The target is the ribonuclease VapC from Gammaproteobacteria.

Target sequence: MESYLLDTNVISRLIDRNDPQHMACKAAVETLIKKSARVCLAPQVLFEFWAVATRPAVNNGLGWTPQITNTHVQSLRKLFAVPSDTPRLLDEWQTLVTRFDVCGKRAHDARLAAFMRIHGIVYLLTLNGRDFQGWGLNVREPETLLN

Starting minibinder: DEAFERFLALLSPEEREELIEKMRQDDPEETRRIVQRVVRASLLDALDKDFEKRFARILRLLRANPALKPFADFFERKFG

All structures and outcomes here come from a prediction model, not from measurement, and real binding may differ.

Q: What does L44Y do in the binder's third helix?

A: It is predicted to impair binding, so L44 stays. The leucine sits against target L14, V29, E30, I33 and L79, a largely hydrophobic patch. Tyrosine keeps these neighbors, reaches F80 and K26, and hydrogen bonds to the K26 backbone. However, binder R40 leaves target I33, and binder D45 loses its salt bridge to K26, which binder D48 takes over. The ring may be too bulky to fit without disturbing its surroundings.

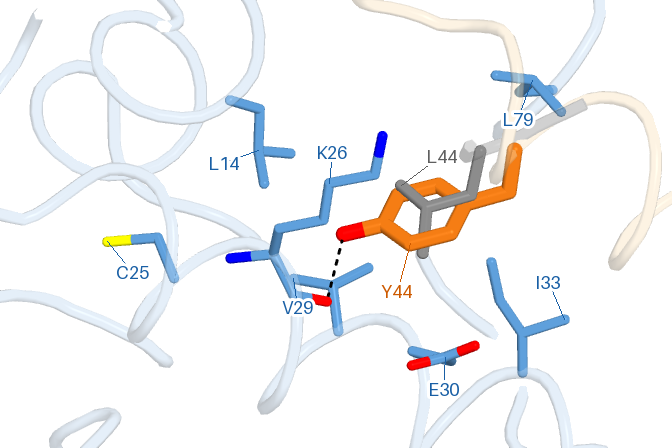
Binder L44Y near target L14, K26, V29, E30, I33 and L79, with the old side chain gray, the new one orange and the target's residues blue. In every panel, a dashed line is a polar contact in that particular model; the description keeps to bonds found in a majority of the models.

Q: How does R37D, a charge reversal on the same helix, fare?

A: Predicted affinity holds steady, and R37 is kept. Arginine lies against target K34, while aspartate instead touches and hydrogen bonds to target S36. One peripheral contact seems to be worth about as much as the other.

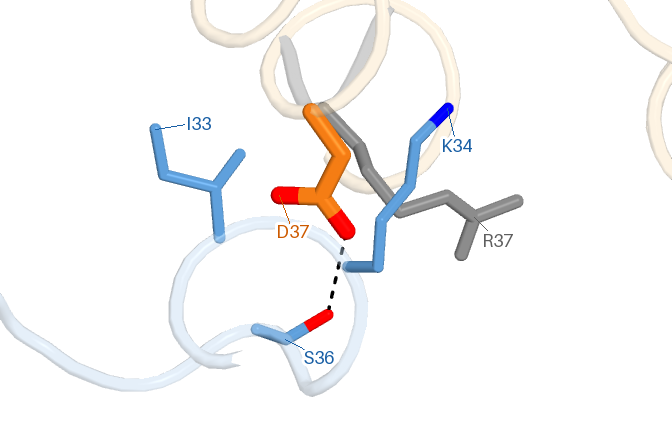
Binder R37D beside target I33, K34 and S36.

Q: What about shortening an acid in helix 4 with E52D?

A: The calculation has no real preference, so E52 remains. Both acids form a salt bridge with target K78, suggesting that either length will serve. Elsewhere, binder D48 loses its salt bridge to target R17, with no evident net cost.

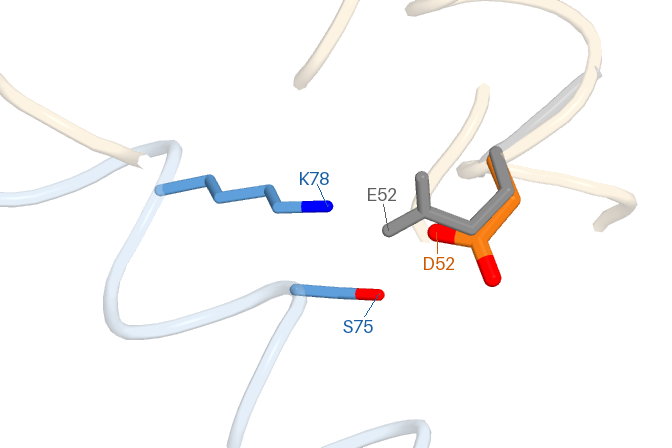
Binder E52D with target S75 and K78.

Q: And adding a hydroxyl next door, with F51Y?

A: Predicted affinity rises, and this mutant becomes the parent sequence. Either ring rests on target S75, K78 and L79. Binder L47 gains contact with target F80, while binder F79 loses contact with target K78. Tyrosine may suit a partly polar surface, but it makes no new hydrogen bond to the target, and the contacts do not clearly explain the gain.

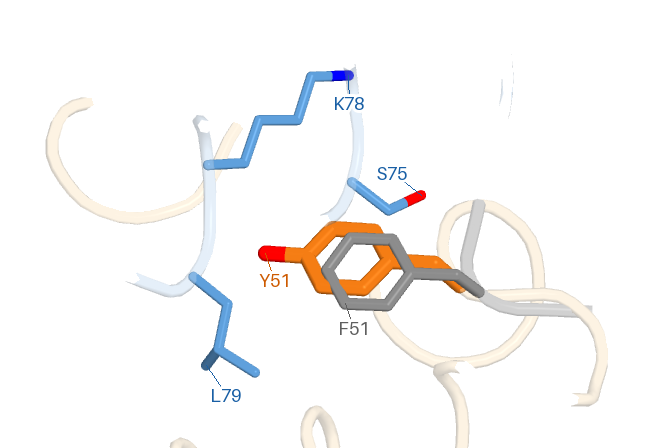
Binder F51Y against target S75, K78 and L79.

Q: What happens with K78Y in the binder's fifth helix?

A: This substitution is expected to hurt, and it is dropped. Both lysine and tyrosine only graze the target's own K78. Binder G80 even gains a backbone hydrogen bond to that residue, so the contacts leave the decline unexplained.

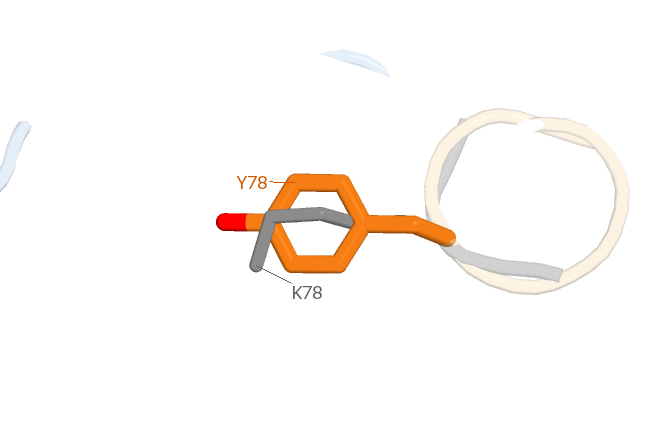
Binder K78Y, with no target residue near enough to be drawn.

Q: How does the parent sequence respond to Y51V?

A: Predicted affinity falls sharply, so Y51 stays. Tyrosine spans target S75, K78 and L79, but valine reaches only S75. Binder L47 also trades target F80 for I15. Since phenylalanine covered the same surface as tyrosine, the likely lesson is that this position needs the reach and broad face of a ring.

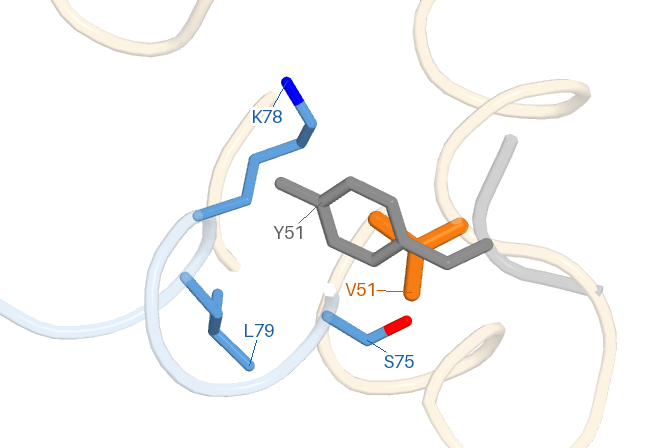
Binder Y51V with target S75, K78 and L79.

Q: What does removing a methyl group from helix 3 with A41G do?

A: It is expected to make little difference and is not kept. Alanine and glycine both just brush target I33, so the methyl probably contributes little to the interface.

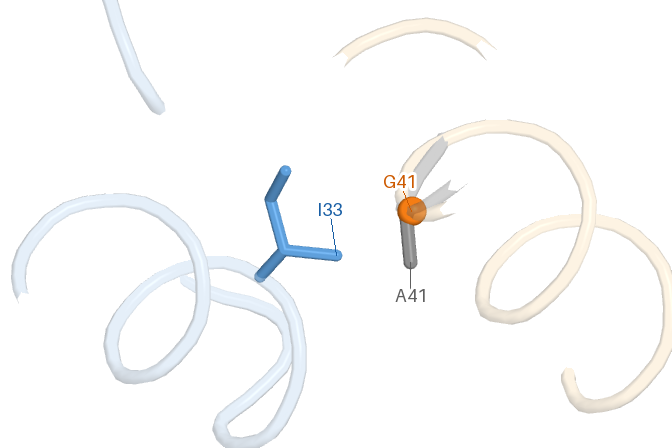
Binder A41G near target I33.

Q: What about G80K, at the binder's C terminus?

A: The calculation disfavors it, and G80 remains. Either residue makes only glancing contact with target K78. Placing a positive charge near that lysine could be unfavorable, though the contacts show no change that would confirm this.

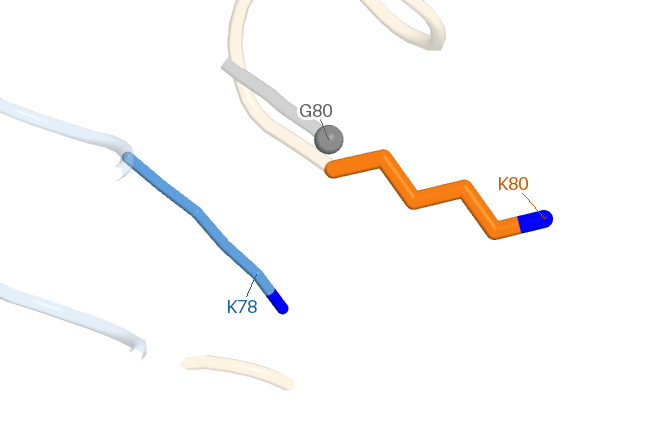
Binder G80K near target K78.

Q: How does L47M, a hydrophobic swap in helix 3, turn out?

A: Binding is predicted to weaken, so the parent sequence keeps L47. Leucine nestles against target S75, L76, L79 and F80. Methionine picks up I15 but gives up F80, and binder R40 loses a hydrogen bond to the backbone of target A37. Branched leucine may fill this hydrophobic site better than a longer, more flexible chain.

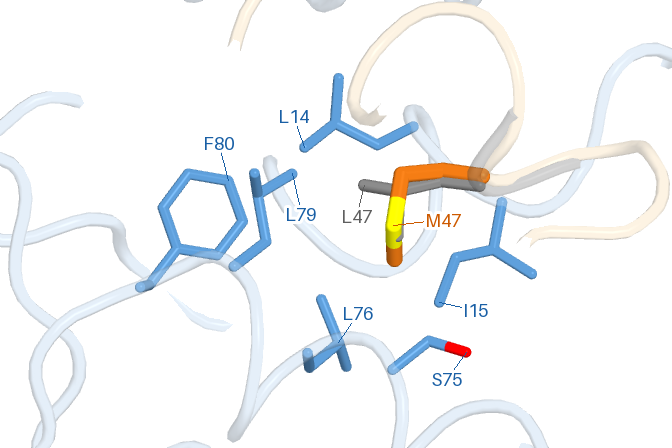
Binder L47M among target L14, I15, S75, L76, L79 and F80.

Q: What does R40M do, earlier in that helix?

A: It is predicted to improve binding, and it joins F51Y in the parent sequence. Arginine lies on target I33 and hydrogen bonds to the A37 backbone. Methionine gives up that bond but touches both I33 and L79, and binder L43 now meets target L79 too. An uncharged chain probably suits these greasy neighbors, extending the hydrophobic contact around binder L44.

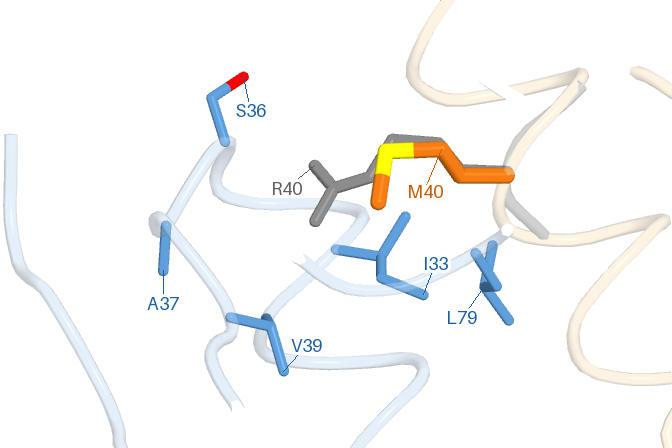
Binder R40M with target I33, S36, A37, V39 and L79.

Q: What about a larger side chain next to it, with A41L?

A: Predicted affinity hardly moves, and A41 stays. Alanine skims target E30, I33 and K34, whereas leucine presses against them. Meanwhile, binder D48 loses its hydrogen bond to target H22, which may offset the added contact. Glycine, alanine and leucine all appear tolerated here.

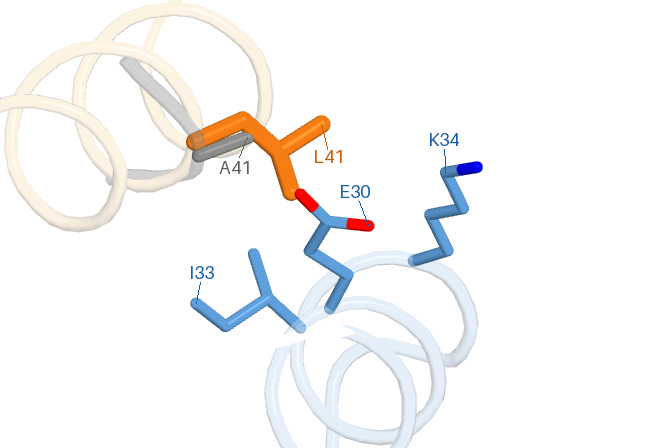
Binder A41L beside target E30, I33 and K34.

Q: What is the effect of S12D, in a binder loop?

A: The calculation treats it as neutral, so S12 is retained. Serine has no lasting contact with the target, and aspartate comes just within reach of target K34. The charges are complementary, but no salt bridge forms.

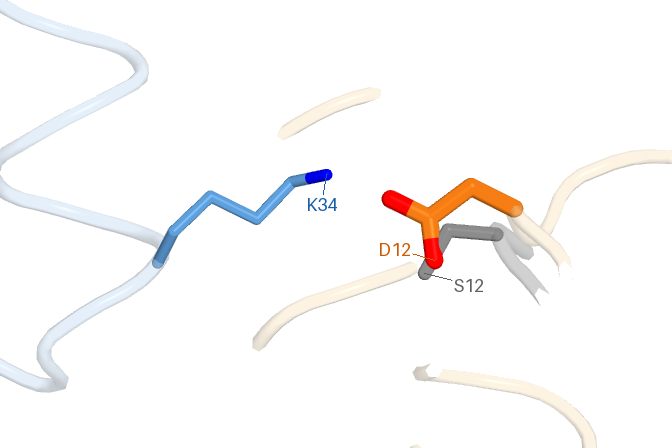
Binder S12D near target K34.

Q: How about reversing a charge in helix 4 with R57E?

A: It is expected neither to help nor to hurt, and R57 stays. Neither side chain engages the target consistently, which probably explains the indifference.

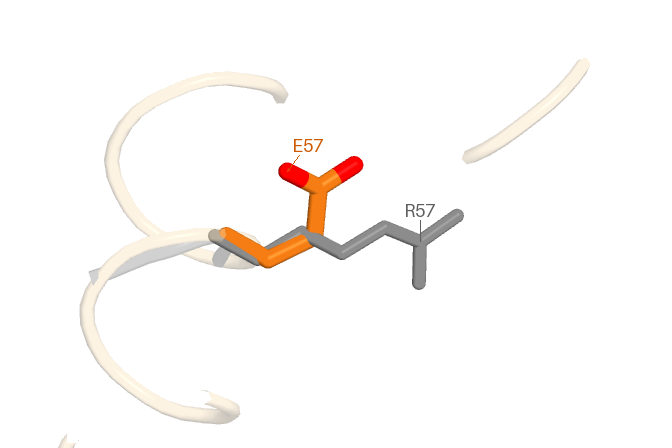
Binder R57E, with no target residue close enough to show.

Q: What does S42A do in helix 3?

A: Predicted binding is essentially unchanged, and the substitution is left out. Although this helix supplies much of the interface, position 42 makes no steady contact with the target as either serine or alanine.

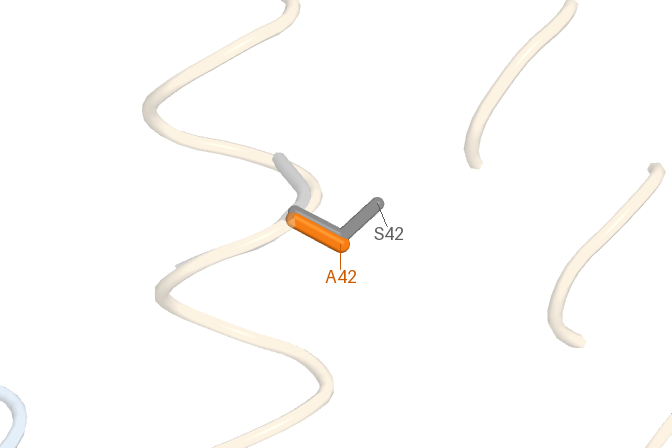
Binder S42A, with no target residue within drawing range.

Q: And E2R, in the binder's first helix?

A: The mutant is predicted to be on a par with the parent sequence, which keeps E2. Neither glutamate nor arginine settles against the target, so the new charge has no obvious partner there.

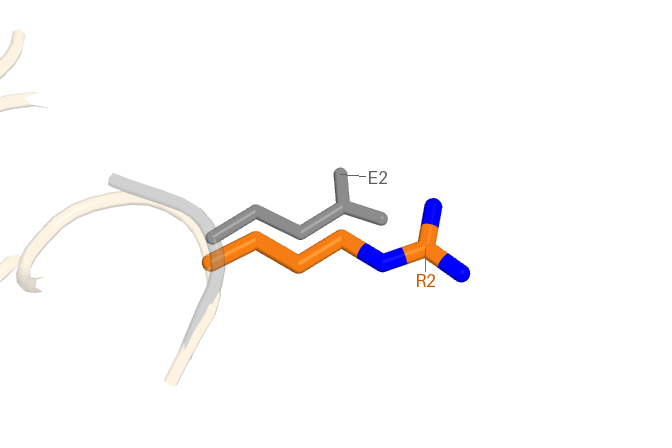
Binder E2R, with no target residue nearby to draw.

Q: How does E52D fare now that Y51 and M40 are in place?

A: Again predicted affinity stays level, and E52 is kept. Aspartate preserves glutamate's salt bridge to target K78, so the acids look interchangeable in both backgrounds.

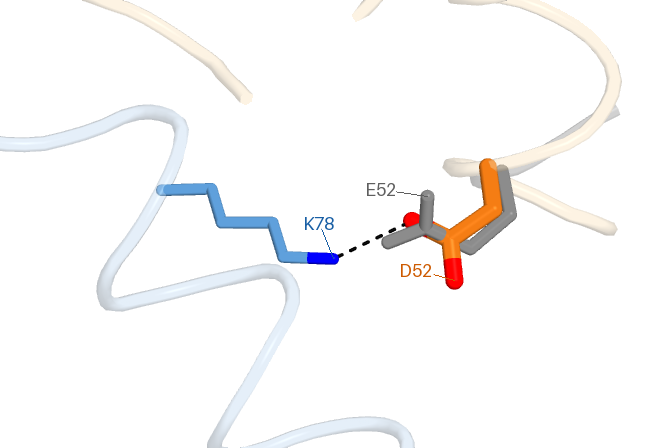
Binder E52D with target K78.

The best design overall carries F51Y and R40M. The calculation strongly favors it over the starting design and models its interface with confidence.

Final sequence: DEAFERFLALLSPEEREELIEKMRQDDPEETRRIVQRVVMASLLDALDKDYEKRFARILRLLRANPALKPFADFFERKFG

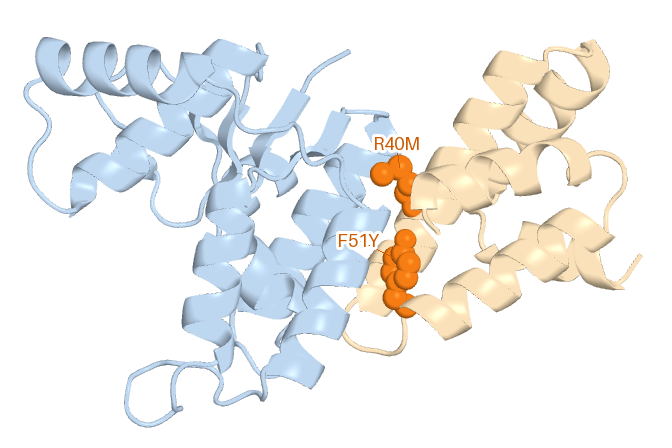
The final complex, with the target pale blue, the binder pale orange and the side chains that differ from the start as orange spheres.

For this target, the predictions favor a hydrophobic center built on binder helix 3. Leucine at 44 covers target L14, V29, I33 and L79, and leucine at 47 covers L14, L76, L79 and F80. Methionine at 40, joined by binder L43, extends that coverage around target L79. Position 51 does best with an aromatic ring over target S75 and K78, with tyrosine preferred to phenylalanine.

Around this center, binder acids meet the target's positive charges: D45 pairs with K26, D48 with R17, and either acid at 52 with K78. These pairs appear in the final model, but no mutant tests replacing their acids with another kind of residue.

The predictions argue most strongly against shrinking position 51 to valine. They also disfavor tyrosine at 44, methionine at 47, tyrosine at binder 78 and lysine at binder 80. The substitutions tried at binder positions 2, 12, 37, 41, 42 and 57 are expected to matter little.